The target is pXO2-61 (BXB0075/GBAA_pXO2_0075), an uncharacterized protein from Bacillus anthracis, or possibly one domain of it. Its site is a largely helical surface where nonpolar side chains lie among charged ones, and the binder is a 120-residue nanobody.

Target sequence: MEEIKCLLCRYLKERQEKFISDWKKKVIIRERDPYKEEIIKNGEHLLSAFIMYLKEEISLQEIEITSKKIARERIDAKVNIAEFIHNTNVAKIEIMNILTLLNPDLQQYQALVKKINQFFDHLIYYTVHSYYEQKA

Starting nanobody: EVQLLESGGGEVQPGGSLRLSCAASGFTFSNNDMSWYRQAPGKQREWVSVIWSDGITEYAESVKGRFTISRDNAKNTLYLQMSSLRAEDTAVYYCARGLKLTNPDPKDSWGQGTLVTVKP

All structures and binding outcomes here are computational predictions, not measurements. Residues are numbered sequentially along each chain, not by an antibody scheme.

At the start, the nanobody's framework residue Tyr37 hydrogen-bonds to target Glu62, and its Trp47 lies against target Gln61, Glu62 and Ile65. Asp33 in CDR1 and Asp54 and Glu58 in CDR2 form salt bridges with target Lys69, Arg72 and Lys68, respectively. In CDR3, Leu101 rests on target Ala49, Ile58 and Glu62.

The first mutant, D54G in CDR2, is predicted to bind more weakly than the starting design and is dropped. Asp54 pairs with target Arg72, whereas the glycine mutant has no dependable docking position. The lost charge or a more flexible loop could be responsible.

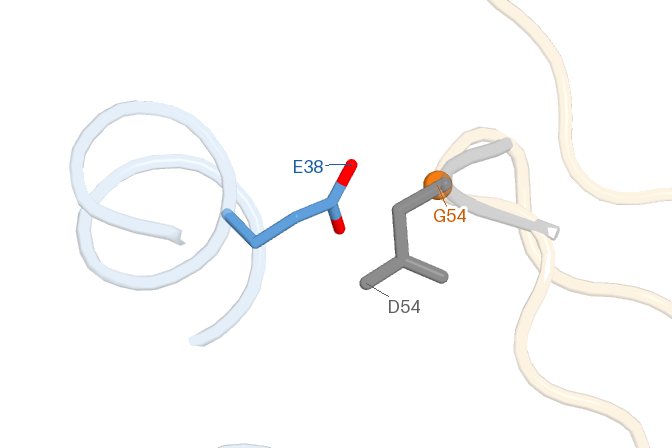
D54G is shown near target Glu38 (blue), with the old side chain in gray, the new residue in orange and the old binder laid onto the new pose. The close-ups each come from a single predicted structure, whose polar contacts are dashed; only those that persist from model to model count as bonds in the text.

Combining W52F in CDR2 with K100H in CDR3 is computed to be highly unfavorable, and neither is kept. Trp52 covers target Ile65 and Lys69, while Lys100 only grazes target Met52. The model cannot place the mutant reliably, so there are no new contacts to show which mutation is responsible.

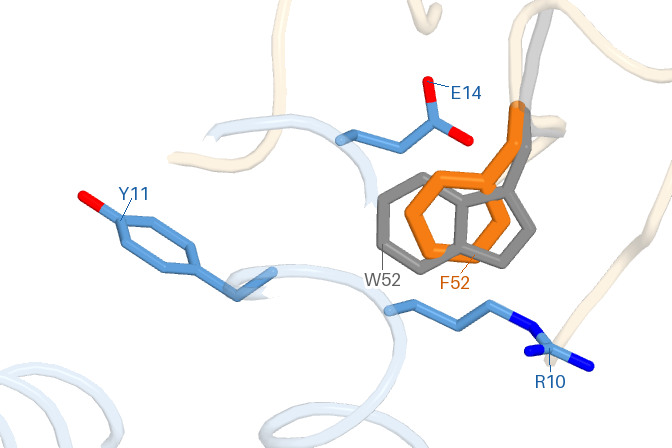
W52F is shown with target Arg10, Tyr11 and Glu14, the old binder overlaid on the new pose.

With E58Y in CDR2 and L101N in CDR3, predicted binding is about unchanged, and the starting design stays. The nanobody nevertheless docks differently. Position 58 leaves target Ile65 and Lys68, and its tyrosine lies on target Ala49, Met52, Ile58, Glu62 and Ile63, with a hydrogen bond to Thr66. Asn101 merely brushes target Lys13. An aromatic ring thus takes over the patch that leucine vacates, suggesting that this surface attracts bulky, largely nonpolar groups.

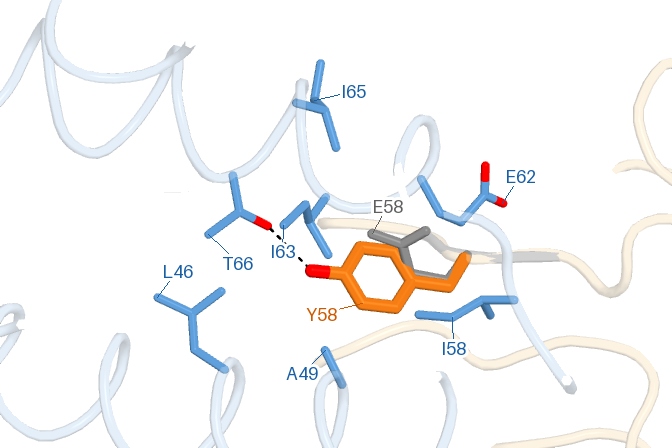
E58Y is shown with target Ala49, Ile58, Glu62, Ile63 and Thr66, the old binder overlaid on the new pose.

The CDR3 pair L101Y and P104Q is predicted to be advantageous and gives the best design so far. Tyr101 keeps the contact with target Ala49, trades Ile58 and Glu62 for His45 and Ser48, and hydrogen-bonds to Thr66. Gln104 hydrogen-bonds to target Ser48, which proline scarcely reaches. Binder Leu99 now meets target Ile65, and binder Gln44 and Lys100 bond to the target backbone at Glu56 and Glu57, although the Asp33 and Asp54 salt bridges are lost. Neither mutation can be credited alone.

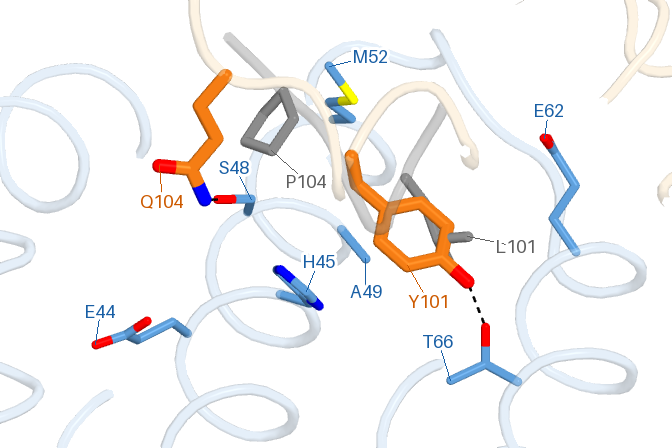
L101Y and P104Q are shown with target His45, Ser48, Ala49 and Thr66.

Y101F is predicted to bind far more tightly and is carried forward. Removing the hydroxyl ends the hydrogen bond to target Thr66, but the ring now lies against that residue and Met52, Ile58 and Ile63, as well as His45, Ser48 and Ala49. Binder Asp33 regains target Lys69, and binder Glu61 makes a backbone hydrogen bond with target Gln61. Phenylalanine probably settles into this mostly nonpolar pocket more fully because it has no polar tip to accommodate.

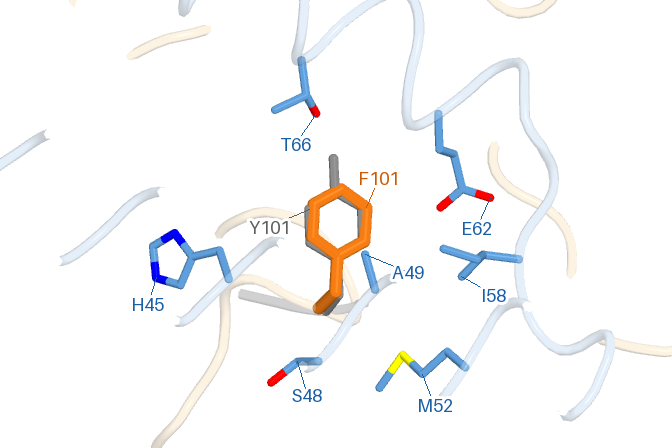
Y101F is shown among target His45, Ser48, Ala49, Met52, Ile58 and Thr66.

At the same position, F101P is predicted to be severely damaging, so phenylalanine stays. Its broad contact with the pocket gives way to an uncertain placement of the whole nanobody. Proline is presumably too small to fill the space, and may also distort CDR3.

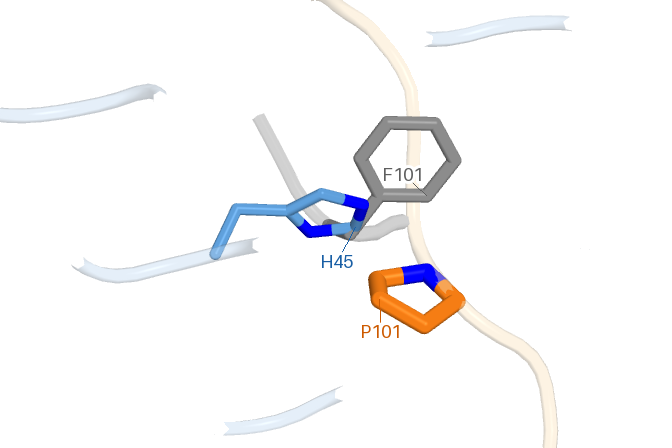
F101P is shown near target His45, the old binder overlaid on the new pose.

The mutant carrying E58D and K100E is less likely to bind, by the model, and is set aside. Asp58 preserves the contacts with target Ile65 and Lys68. Glu100 still touches target Met52 but loses lysine's contact with Ile58 and its hydrogen bond to the Glu57 backbone. A negative charge may be ill suited beside the target's acidic Glu56 and Glu57 loop, though contacts also change elsewhere and the two mutations are not separated.

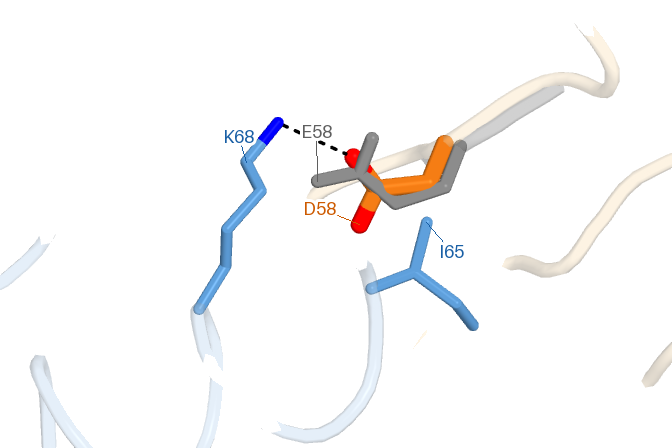
E58D is shown with target Ile65 and Lys68.

W52T is predicted to be tolerated, with no clear gain, and is not adopted. Threonine touches target Ile65 and Lys69 just as tryptophan does. Binder Ile56 reaches target Ile65 and Asp54 pairs with target Arg72, while binder Trp47 and Leu99 leave Ile65 and Tyr37 loses its hydrogen bond. These changes may offset one another, and a large ring at position 52 appears dispensable.

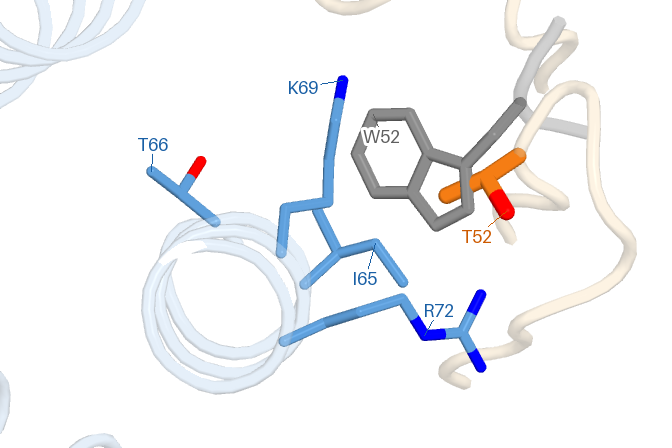
W52T is shown with target Ile65, Thr66, Lys69 and Arg72.

Together, I56D in CDR2 and F101P are computed to be strongly unfavorable and are discarded. Before mutation, Ile56 leans on target Arg72 and Phe101 fills the pocket; afterwards, no trustworthy arrangement emerges. F101P alone causes a large predicted loss, so little can be learned about Asp56.

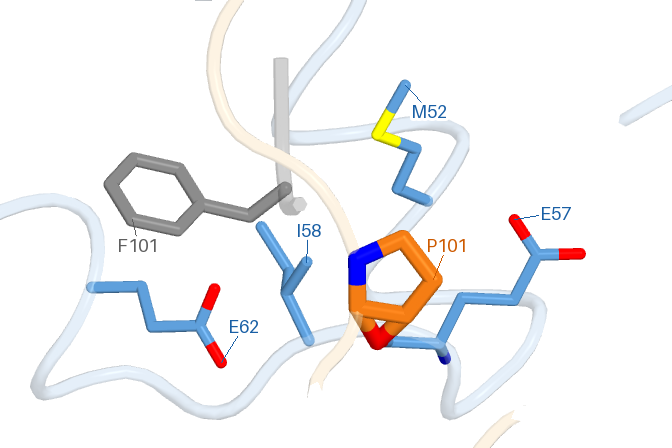
F101P is shown with target Met52, Glu57, Ile58 and Glu62, the old binder overlaid on the new pose.

The D54E and F101Y mutant is predicted to bind much more weakly, leaving the best design so far unchanged. Whereas Asp54 only skims target Arg72, Glu54 approaches the like charge of target Glu73. Tyr101 hydrogen-bonds to target Thr66 and the Glu62 backbone but gives up Ser48 and Met52. Charge repulsion may contribute, and the result agrees with the earlier single mutation favoring phenylalanine over tyrosine: added hydrogen bonds need not repay lost packing.

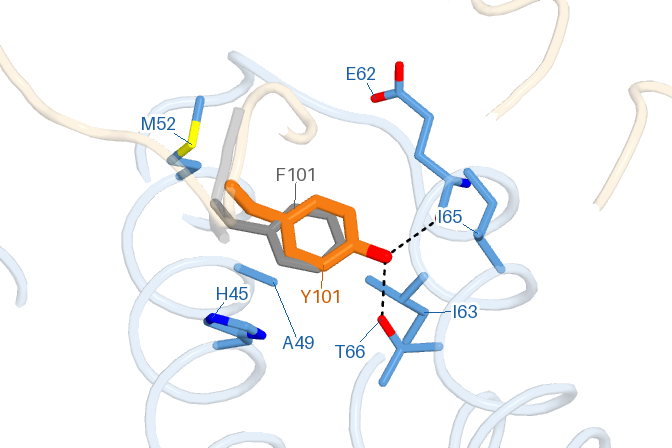
F101Y is shown with target His45, Ala49, Met52, Glu62, Ile63 and Thr66.

W52D is computed to be unfavorable and is not retained. Aspartate keeps the contact with target Ile65 and forms a salt bridge with Arg72, but leaves Lys69, which also loses its pairing with binder Asp33. Since threonine is tolerated here, small size is an unlikely explanation. The cost may come from crowding another acid near Asp33 and Asp54, or from shielding a charge from water beside target Ile65.

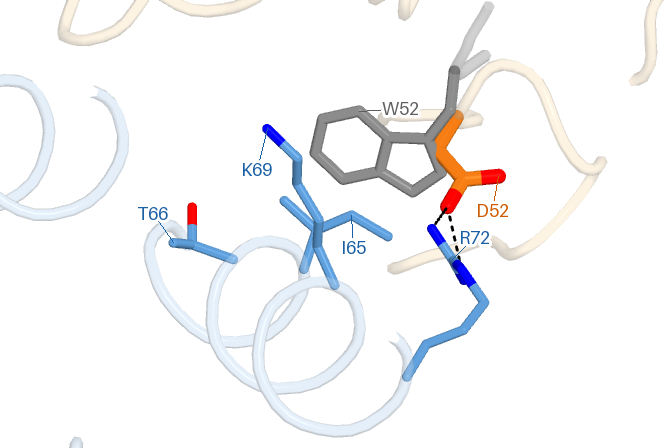
W52D is shown with target Ile65, Thr66, Lys69 and Arg72.

By the model, F101M is much less likely to bind, and Phe101 remains. Methionine reaches target Ala49, Ile63 and Thr66 but not His45, Ser48, Met52 or Ile58, and neighboring Thr102 loses its backbone hydrogen bond with target His45. Hydrophobicity alone seems insufficient, as a flexible chain covers less of this pocket than a flat, rigid ring.

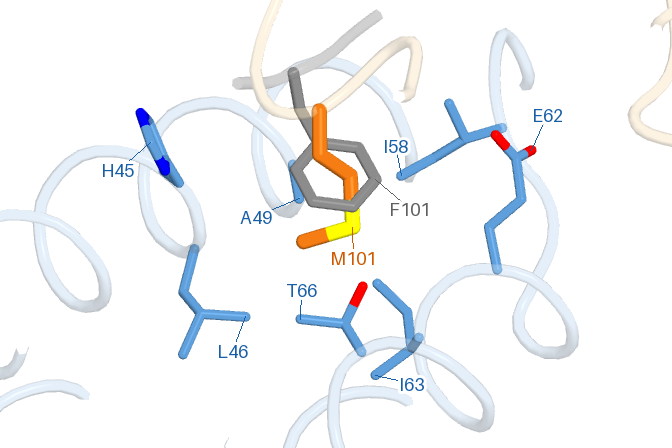
F101M is shown with target His45, Ala49, Ile58, Ile63 and Thr66.

In CDR1, F29V is predicted to be slightly advantageous and joins the best design so far. Neither residue makes lasting contact with the target, so the contacts do not explain this small gain.

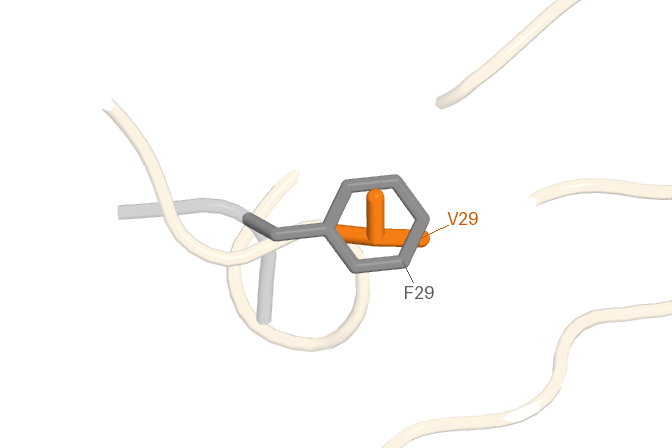
F29V is shown with no target residue near enough to draw.

Pairing D54A with the CDR3 mutation L99V is predicted to be very damaging, and both are dropped. Position 54 exchanges a faint contact with target Arg72 for one with Tyr35, while Val99 keeps target Ile65 and adds His45. The nanobody shifts, bringing its Asp33 near the like charge of target Glu38 and taking its Tyr37 and Trp47 off target Glu62. That displacement plausibly outweighs the new contacts, but cannot be assigned to either mutation.

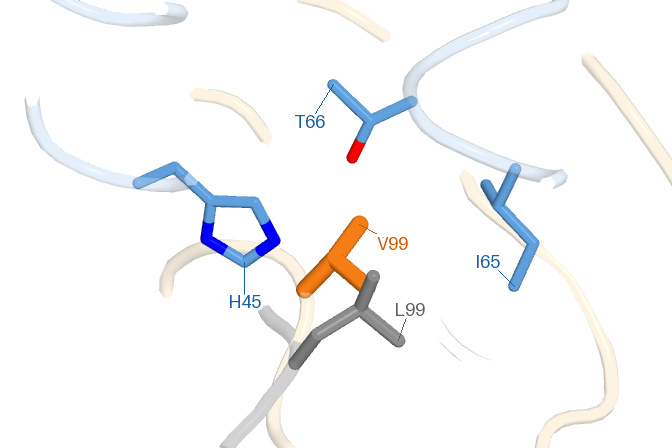
L99V is shown with target His45, Ile65 and Thr66.

Much weaker binding is predicted for I56Q with T102L, so neither is carried forward. Ile56 in CDR2 and Thr102 in CDR3 rest on target Arg72 and His45, respectively, whereas the mutant has no well-defined bound position. Added polarity at 56 or added bulk at 102 could be the cause.

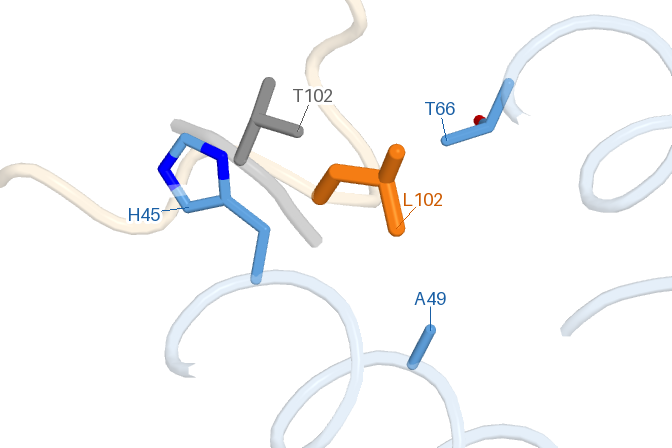
T102L is shown with target His45, Ala49 and Thr66.

E58D with T102S is computed to be about neutral and is not adopted. Asp58 retains target Ile65 and the salt bridge to Lys68, and Ser102 still touches target His45, so the shorter side chains appear to do the same work. This points toward K100E as the likelier source of the earlier loss with E58D.

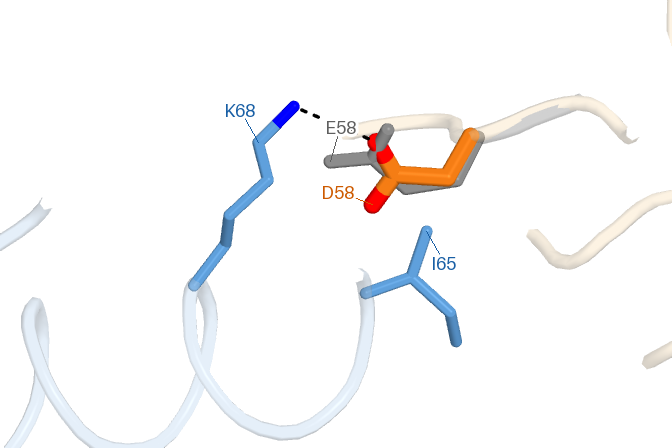
E58D is shown beside target Ile65 and Lys68.

Q104P, which restores the starting proline, is predicted to bind slightly more tightly and is kept. Neither residue holds a steady contact with the target in this background, but Phe101 picks up target Glu62 and renews its contact with Met52. Proline may help indirectly by stiffening CDR3, and the glutamine's earlier hydrogen bond appears unnecessary.

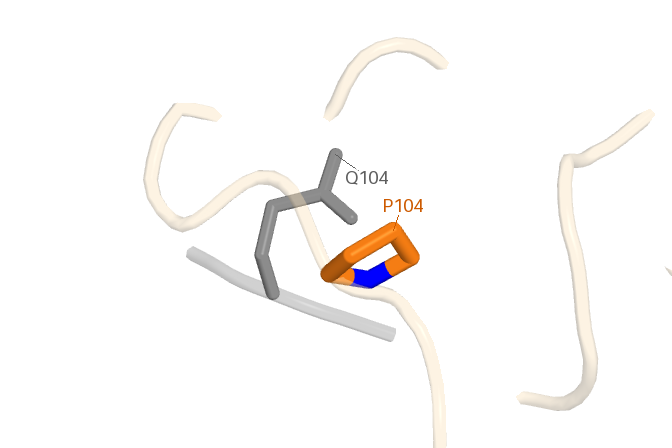
Q104P is shown with no target residue near enough to draw.

The best design overall differs from the start only by F29V and L101F, and is predicted to bind far more tightly, with a confidently modelled interface.

Final nanobody: EVQLLESGGGEVQPGGSLRLSCAASGFTVSNNDMSWYRQAPGKQREWVSVIWSDGITEYAESVKGRFTISRDNAKNTLYLQMSSLRAEDTAVYYCARGLKFTNPDPKDSWGQGTLVTVKP

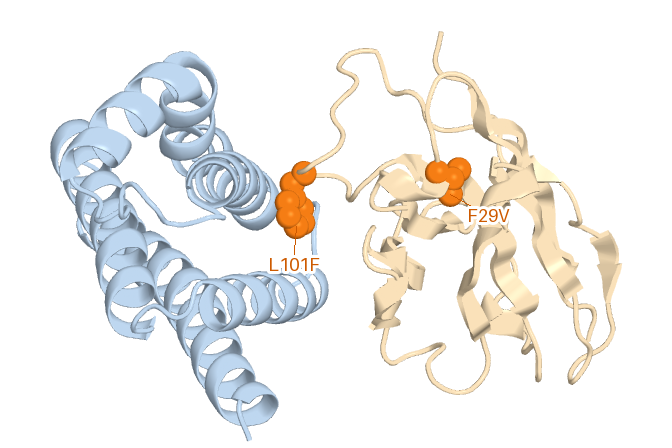
The final complex is shown with the target in pale blue, the binder in pale orange and the side chains of F29V and L101F as orange spheres.

Above all, the predictions favor phenylalanine at binder position 101, in the target pocket lined by His45, Ser48, Ala49, Met52, Ile58, Glu62 and Ile63. Tyrosine, methionine and proline all fare much worse. Around this ring, the favored CDR3 places Leu99 on target Ile65, Lys100 at the target Glu57 backbone, and a small threonine or serine at 102 against target His45.

The rest of the predicted interface follows the target helix from Gln61 to Arg72. Binder Tyr37 hydrogen-bonds to target Glu62, binder Trp47 covers target Gln61, Glu62 and Ile65, and binder Ile56 rests on target Arg72. Acids suit the basic residues of this helix, with Asp54 facing target Arg72 and either glutamate or aspartate at 58 facing target Lys68. Position 52 accepts tryptophan or threonine. The predictions argue against aspartate at 52 and glycine at 54 and, less certainly because the evidence comes from paired mutations, against an acid at 100, other replacements of Asp54, polar residues at 56 and extra bulk at 102.